# Designing a minibinder against a bacterial DUF6484 domain-containing protein

The target was a bacterial DUF6484 domain-containing protein.

Target sequence: MGSGLSDGLVIGTFIGRNKSGEPIVSLLDGIESRMVAARAATMLEASDFGTDVVVMFDGGDPDRPIILGRLLNPKPVPVEDVAVTLDGERLELSAEREIVLRCGKASITLTRTGKIILRGTYILSRSSGPNKIKGGSIQLN

Starting minibinder sequence: DKKELKALIKAAKKLIKKLEKNDSIRLNHKLMAFFYFLMIYFNGDDDDISTFKMKVKKFTPKEKKEYFKELEKMEKKLQ

The predicted pose of the binder on its target:
């Protein structure tokens, strides 16, 4: 432990903000910990409370930490190709190239070029109101 | 502010539940830091935070229940 605390990058925990609005980090050194007000070089939100952060000390001063970034959880499911938005009213799915919903032989594919492809051994489209199909052309069999 | 304190209290309560499954020293450290920060903040002494040092320990199940109750009291005070 120890030697990297003032001379390099350390890992702390973003705990909250004091009344002046300064982020508070908790730094663990063995079984001893201290809280210290920090400056941030990154955006920090209330949803980030309790996350680990990368900290460097201004001029090596242990009382002058700077938060450089959040330490992301390297879960086995990368989400860089998929974004999910939930706001209690709707679910939005987005991806840069393609979204595929698949269950066995059935799938719905949305592509970057604007294609919507339905595949299955059976497709039923039913509505109590109008069931409209419009396009530049329609091909059946 | 009041919205951020509510978020912090919720995070602390979730951490207590997580500790029931994974009682690591790192997670106990986070719980201790959350709880002491909140106690210092509500007592109006947040300028003294940097002088406050703690020894991290693993909380007993009784202590975790007591802290959960205290967090709920703090949450109700914020409405």
């Amino acid at each position: 432990m120890g030697s990297g605390l003032s001379d390099g990058l350390v890992i702390g925990t973003f705990i909250g903000r004091n009344k002046s609005g300064e982020p508070i980090v908790s730094l663990l050194d063995g079984i001893e910990s201290r809280m210290v007000a920090a400056r941030a070089a990154t955006m920090l939100e209330a949803s980030d409370f309790g996350t680990d952060v990368v900290v460097m000390f201004d001029g090596g001063d242990p009382d002058r930490p700077i938060i450089l970034g959040r330490l992301l959880n390297p879960k086995p499911v990368p989400v860089e190709d998929v974004a999910v938005t939930l706001d209690g009213e709707r679910l939005e799915l987005s991806a840069e190239r393609e979204i595929v919903l698949r269950c066995g032989k059935a799938s719905i594919t949305l592509t970057r070029t604007g294609k919507i492809i339905l595949r299955g051994t059976y497709i039923l489209s039913r509505s109590s109101g109008p069931n409209k199909i419009k396009g530049g052309s329609i091909q059946l069999n | 502010d009041k919205k951020e304190l509510k978020a912090l209290i919720k995070a602390a309560k979730k951490l207590i539940k997580k500790l029931e499954k994974n009682d690591s020293i790192r997670l106990n450290h986070k719980l201790m830091a959350f709880f002491y920060f909140l106690m210092i903040y509500f007592n109006g002494d947040d300028d003294d935070i940097s002088t406050f040092k703690m020894k991290v320990k693993k909380f007993t199940p009784k202590e975790k229940k007591e802290y959960f109750k205290e967090l709920e009291k703090m949450e109700k005070k914020l409405q």

All structures were computational predictions, and each mutation's effect was calculated from the modelled interface rather than measured.

## The second helix and the binder's strand

The first variant, E4D/F34Q, was predicted to bind much more weakly than the starting design. Binder Glu4 had formed a salt bridge with target Arg17 and touched Phe49, while binder Phe34 had rested against target Ile15, Phe49 and Gly50. The variant could not be placed reliably on the target. A polar glutamine would suit that hydrophobic patch poorly, though its effect was not isolated.

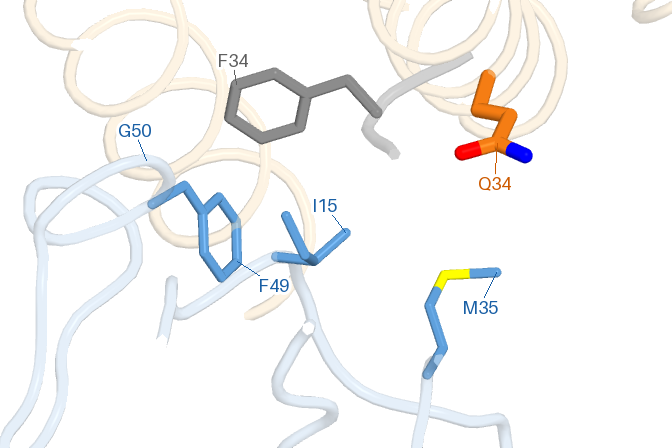
F34Q overlaid on the earlier pose, with the old side chain gray, the new one orange, and target Ile15, Met35, Phe49 and Gly50 blue. Only one of the repeated predictions is pictured each time, with dashes for its possible hydrogen bonds; a bond that most other predictions lack is treated as absent in the text.

K30A/Y36L had a negative predicted effect. Binder Lys30 had lain against target Thr13, hydrogen-bonded to the Gly50 backbone and paired with Asp52, whereas binder Tyr36 had only grazed target Met35. Alanine can make neither polar interaction, which suggested a cause, but the variant's binding mode was too uncertain to confirm it.

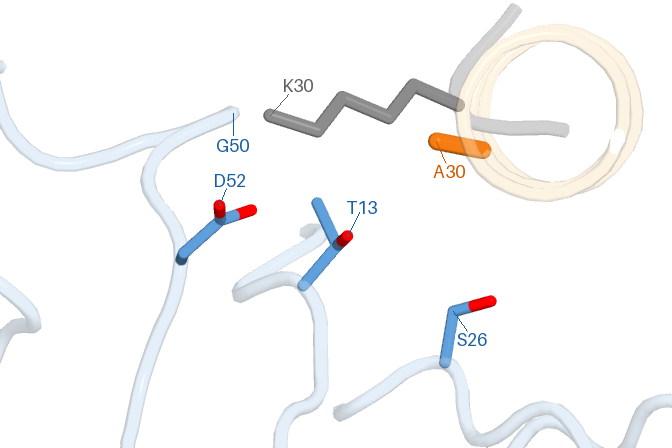
K30A with target Thr13, Ser26, Gly50 and Asp52.

L8Q/M54F was predicted to bind much more tightly and became the running best. Binder Gln8 kept leucine's contact with target Phe49 and added a hydrogen bond to the Ile15 backbone. On the binder's strand, Phe54 preserved methionine's backbone pairing with target Ser33 and its packing against Ser33 and Met35. Binder Ser50 also gained a hydrogen bond to target Asn18, and binder Lys55 reached target Glu32. The added bonds and the more rigid aromatic side chain may both have contributed.

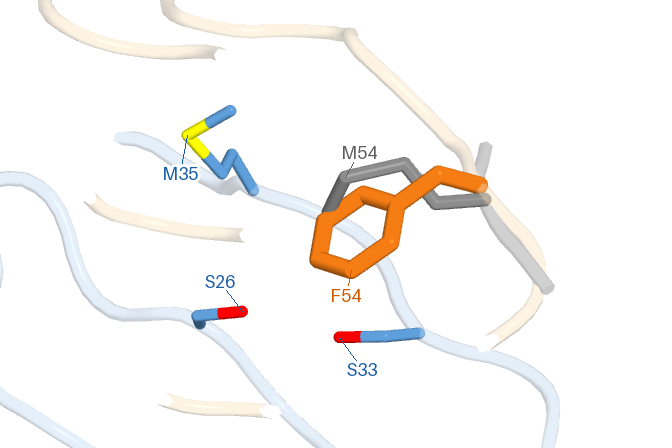
M54F with target Ser26, Ser33 and Met35.

Against this new running best, the predicted effect of K30R/Y36Q was strongly negative. Binder Arg30 reproduced lysine's contacts with target Thr13, Gly50 and Asp52, and binder Gln36 remained at the fringe of target Met35. The bond from binder Ser50 to target Asn18 disappeared, but contacts at the mutated positions did not explain so large a drop.

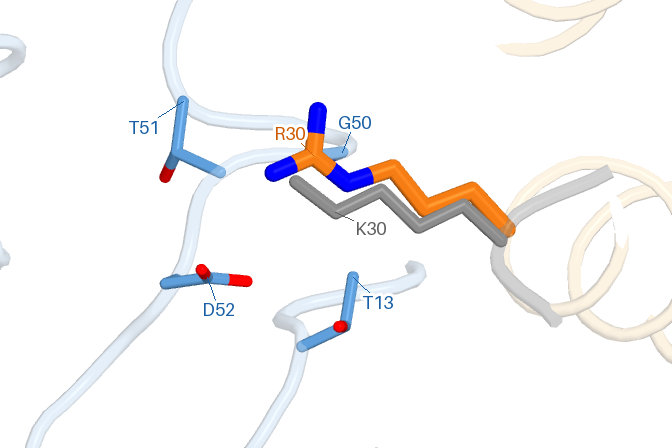
K30R with target Thr13, Gly50, Thr51 and Asp52.

F54Y/K55E was expected to bind far more weakly. Binder Phe54 had sat against target Ser33 and Met35, and binder Lys55 against target Glu32. No trustworthy arrangement emerged for the variant. The new glutamate may have repelled Glu32, or the tyrosine hydroxyl may have been hard to accommodate.

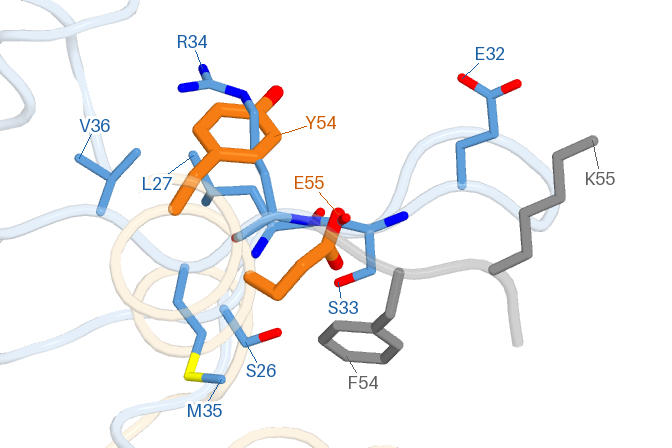
F54Y/K55E overlaid on the earlier pose, near target Glu32, Ser33, Arg34 and Met35.

For Y41E/S50A, the predicted effect was negative. Binder Tyr41 had leaned on target Lys19, whereas glutamate found no lasting partner. Binder Ala50 lacked the hydroxyl of serine, and the bond to target Asn18 was lost. Binder Asp48 picked up contacts with target Asn18 and Ser20, but packing against target Ile24 and Met35 thinned, and the gains apparently did not cover the losses.

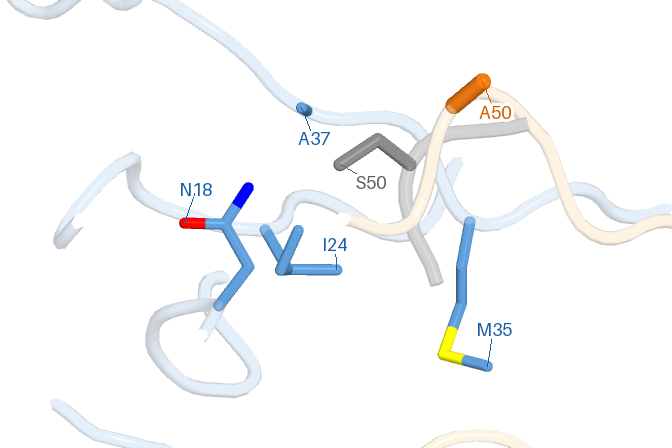
S50A with target Asn18, Ile24, Met35 and Ala37.

H29K/N43S weakened predicted binding sharply. Binder His29 had hydrogen-bonded to target Ser26 and Ser33 and packed against Ser26 and Leu28, while lysine only skimmed this surface. Contacts with target Asn18, Ile31 and Met35 were lost too, and binder position 43 had no stable contact before or after. Lysine's side chain cannot accept hydrogen bonds, which may have made it a poor partner for the serines.

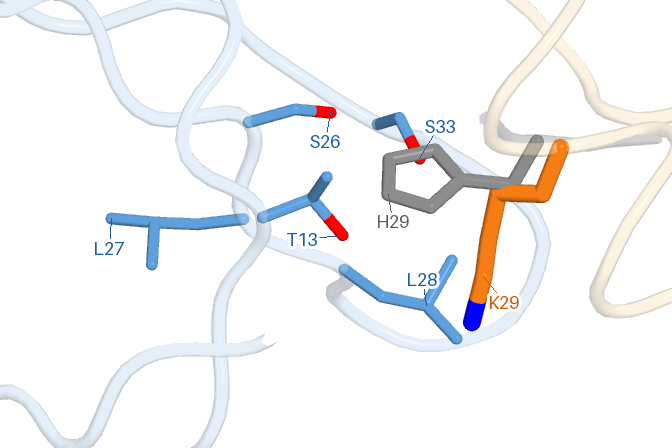
H29K with target Ser26, Leu28 and Ser33.

## The first helix and the face around target Phe49

E4D/A7E was predicted to bind more tightly and was carried forward alongside L8Q/M54F. The shorter binder Asp4 gave up the salt bridge to target Arg17 but still touched Phe49. Binder Glu7 lay against target Ala46 and Phe49, as alanine had. These contacts did not explain the gain, but they suggested that the salt bridge was dispensable and that F34Q had been the likelier problem in the first variant.

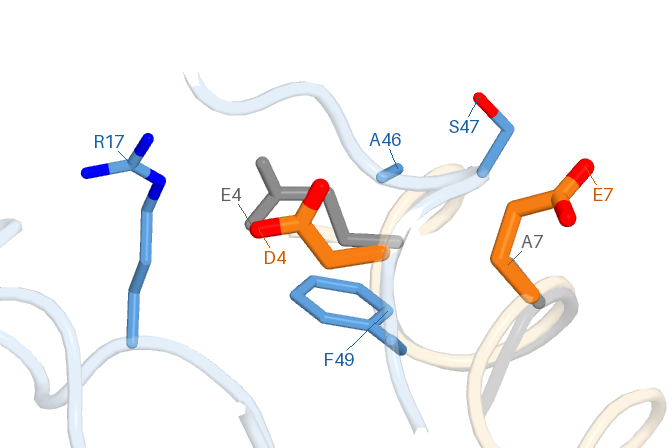
E4D/A7E with target Arg17, Ala46, Ser47 and Phe49.

D4A/I49T was modelled as binding more weakly than the updated running best. Binder Ala4 still touched target Phe49. In the binder's loop, however, Ile49 had covered target Ile24 and Met35, and the smaller, more polar threonine made no persistent contact. Other interactions with target Asn18, Ser33 and Arg34 vanished as new ones formed with Met35 and Asp63, so the isoleucine may have helped to seat the loop.

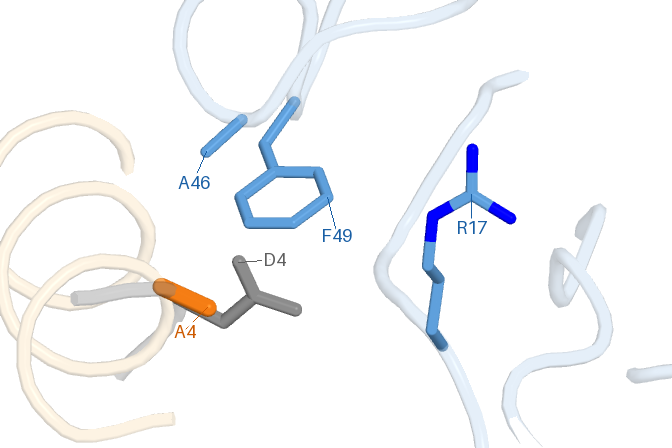
D4A with target Arg17, Ala46 and Phe49.

The predicted effect of D4W/I25H was negative. Binder Trp4 reached target Arg17 as well as Phe49. Binder His25, replacing a marginally involved isoleucine, hydrogen-bonded to the target's Gly30 backbone and touched Ile31. Further contacts formed around target Asn18 and Lys19, although binder Ser50 lost its bond to Asn18. Added contacts were therefore a poor guide to the outcome.

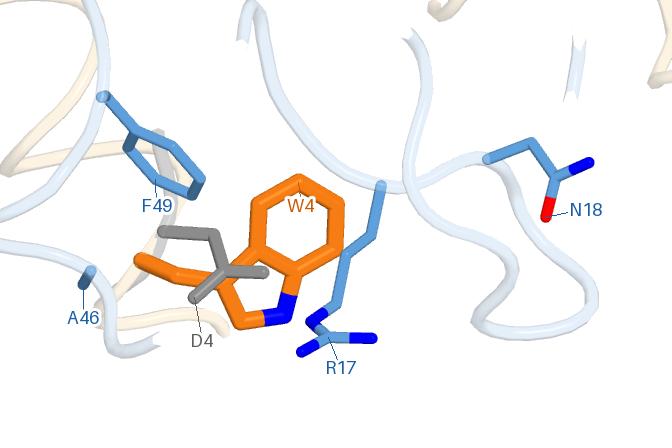
D4W with target Arg17, Asn18, Ala46 and Phe49.

Q8K/A33E was predicted to bind much more weakly. Binder Gln8 had bonded to the backbone of target Ile15, and binder Ala33 had nestled against the same residue. The variant's position on the target was uncertain. Forcing a larger, charged group against isoleucine was a plausible cost, as was losing the glutamine's hydrogen bond.

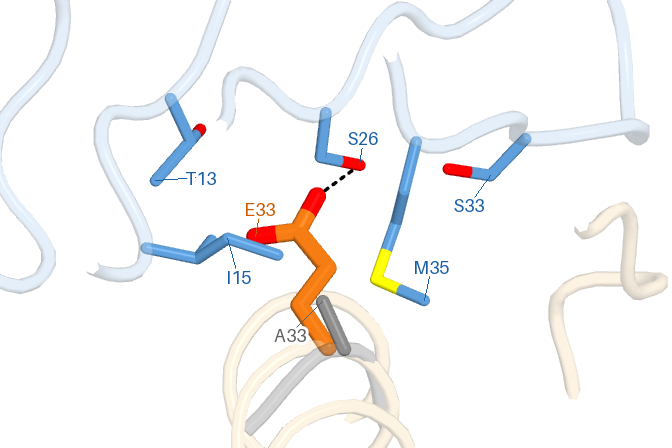
A33E with target Thr13, Ile15, Ser26, Ser33 and Met35.

## The loop and strand along target residues 31 to 37

T51E/K53R left predicted binding essentially unchanged and was not kept. Binder Thr51 had scarcely met the target, and its replacement brought a negative charge near target Asp63. Binder Arg53 lay against target Arg34 as lysine had, with their positive charges close together. Binder Phe54 left target Met35, but binder Phe52 moved onto it and binder Ser50 paired with the backbone of target Ala37, perhaps offsetting any repulsion.

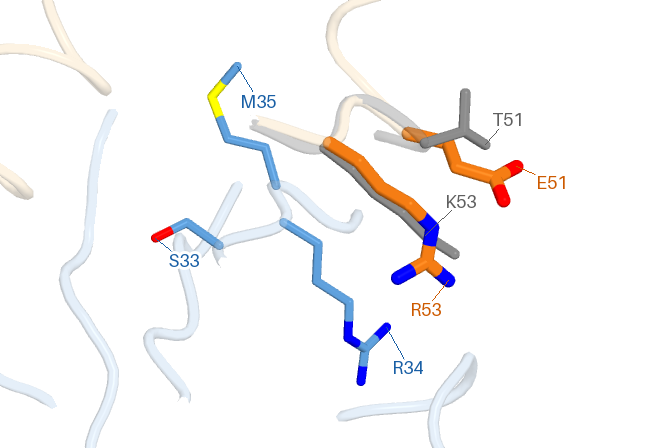
T51E/K53R with target Ser33, Arg34 and Met35, the old binder overlaid on the new pose.

E7D/V56I had a strongly negative predicted effect. Binder Asp7 retained the contacts with target Ala46 and Phe49. Binder Ile56 kept valine's packing and backbone bond with target Ile31 and spread onto Leu28 and Ser33, while binder His29 lost touch with Leu28. The extra methyl group may have crowded this corner, but the contacts gave no clear account of so large a loss.

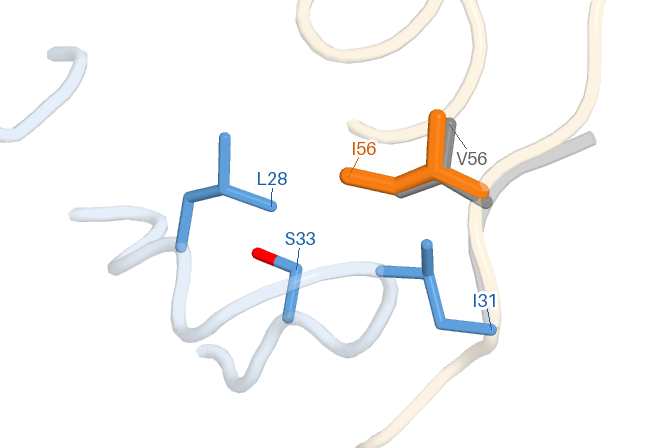
V56I with target Leu28, Ile31 and Ser33.

## The target-facing side of the second helix

With F37G/T51M, predicted binding became far weaker. Binder Phe37 had spanned target Ile15, Gly16, Arg17 and Ile24, and glycine kept none of that packing. Binder position 51 stayed peripheral, and contacts with target Asn18 and Glu32 were lost elsewhere. Removal of the ring seemed the likelier cause, possibly compounded by glycine's tendency to destabilize helices.

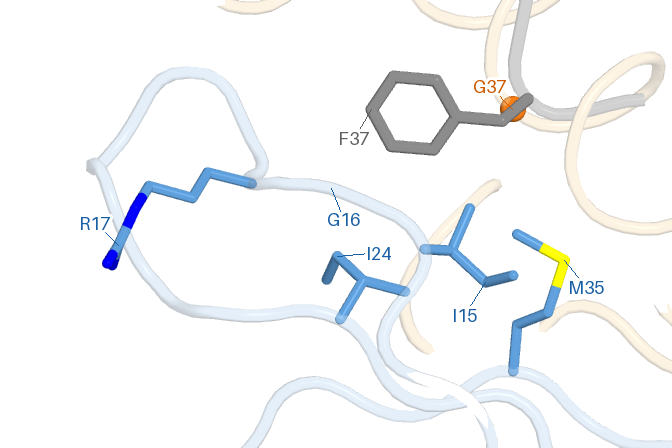
F37G with target Ile15, Gly16, Arg17, Ile24 and Met35.

K30T/Y36M was expected to bind more weakly. Binder Thr30 touched target Thr13 and Gly50 but made neither lysine's hydrogen bond to the Gly50 backbone nor its salt bridge with Asp52. Binder Met36, like tyrosine, only brushed target Met35. The result fitted a preference for a long, positive side chain at position 30, although replacing Tyr36 could have carried its own cost.

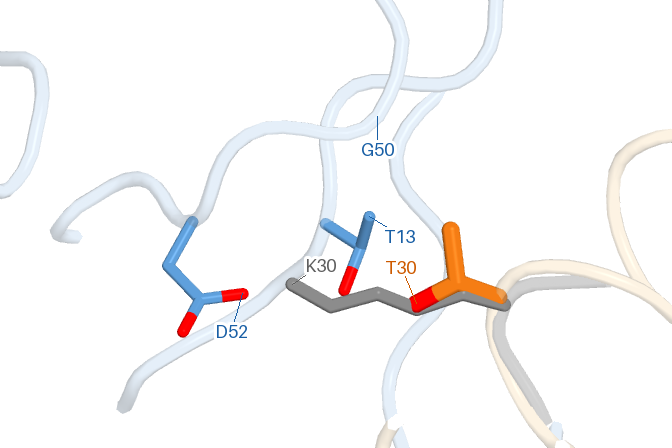
K30T with target Thr13, Gly50 and Asp52.

For R26K/F54L, the computed effect was strongly negative. Binder Lys26 preserved arginine's salt bridge with target Asp52. Binder Leu54 kept the backbone bond to target Ser33 but no longer packed against Ser33 or Met35. The binder's adjacent loop also lost packing with target Ile24 and hydrogen bonds to Asn18 and Met35, suggesting that phenylalanine had helped to position the whole segment.

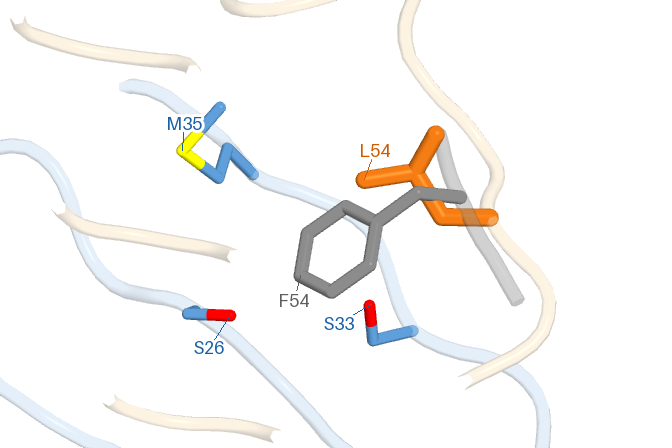
F54L with target Ser26, Ser33 and Met35.

Q8W/K30H was predicted to bind far more weakly. Binder Trp8 matched glutamine's contacts with target Ile15 and Phe49. Binder His30 hydrogen-bonded to target Thr13 and Asp52, but lacked lysine's salt bridge and its bond to Gly50. Despite some new packing elsewhere, a mostly neutral histidine may have been an inadequate substitute, though the bulky tryptophan could also have been responsible.

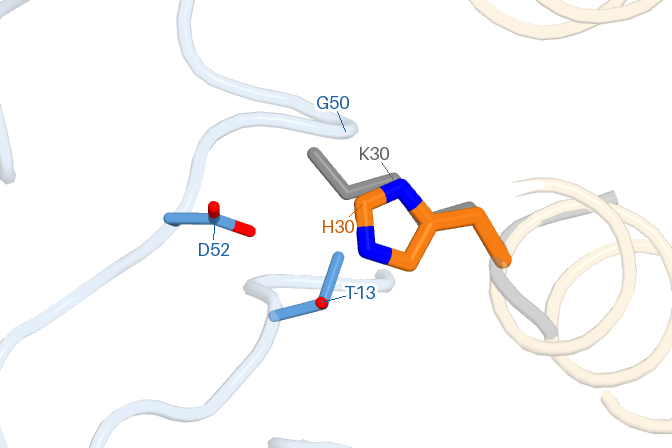
K30H with target Thr13, Gly50 and Asp52.

H29E/F59L had a positive predicted effect and became the running best. Binder Glu29 kept the hydrogen bonds to target Ser26 and Ser33 and packed against Leu28 and Ser33, while binder position 59 made no consistent contact in either form. Binder Arg26 gained a bond to the target's Gly12 backbone, and binder Phe52 took over from Phe54 against target Met35. A carboxylate readily accepts hydrogen bonds from serines, which would fit the contrast with lysine, but a contribution from F59L could not be excluded.

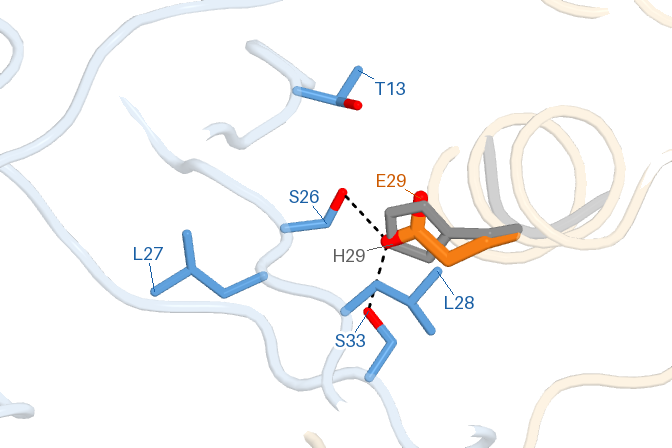
H29E with target Ser26, Leu28 and Ser33.

## The interface as a whole

The best design overall carried E4D/A7E/L8Q/H29E/M54F/F59L. It was predicted to bind much more tightly than the starting design, and its interface was modelled with confidence.

Final sequence: DKKDLKEQIKAAKKLIKKLEKNDSIRLNEKLMAFFYFLMIYFNGDDDDISTFKFKVKKLTPKEKKEYFKELEKMEKKLQ

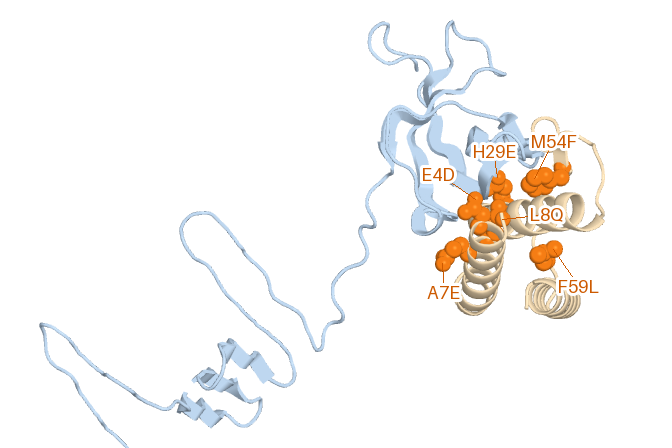
The final complex, with the target pale blue, the binder pale orange and the side chains that differ from the start as orange spheres.

The predictions favored a hydrophobic center on the binder's second helix: a small Ala33 and aromatic Phe34 and Phe37 over the target surface formed by Ile15, Ile24, Met35 and Phe49. Beside it, they favored binder Arg26 and Lys30 facing target Asp52, and a hydrogen-bond acceptor such as Glu29 facing target Ser26 and Ser33. On the binder's first helix, the preferred combination around target Phe49 was acidic Asp4 and Glu7 with Gln8, which also bonded to the target backbone.

Along the target's edge, the favored design paired the backbones of binder Phe52, Phe54 and Val56 with target Met35, Ser33 and Ile31, respectively. It also kept a hydrophobic Ile49 in the binder's loop and the bond from binder Ser50 to target Asn18, which many variants with weaker predicted binding had lost.

Because mutations came in pairs, individual preferences remained inferences. With that caution, the predictions argued against putting polar or charged residues in the hydrophobic center, removing the ring at binder position 37, or placing lysine at position 29. Even conservative replacements of binder Lys30, Phe54 or Val56 appeared only in disfavored variants, so similar chemistry was no assurance of similar predicted binding.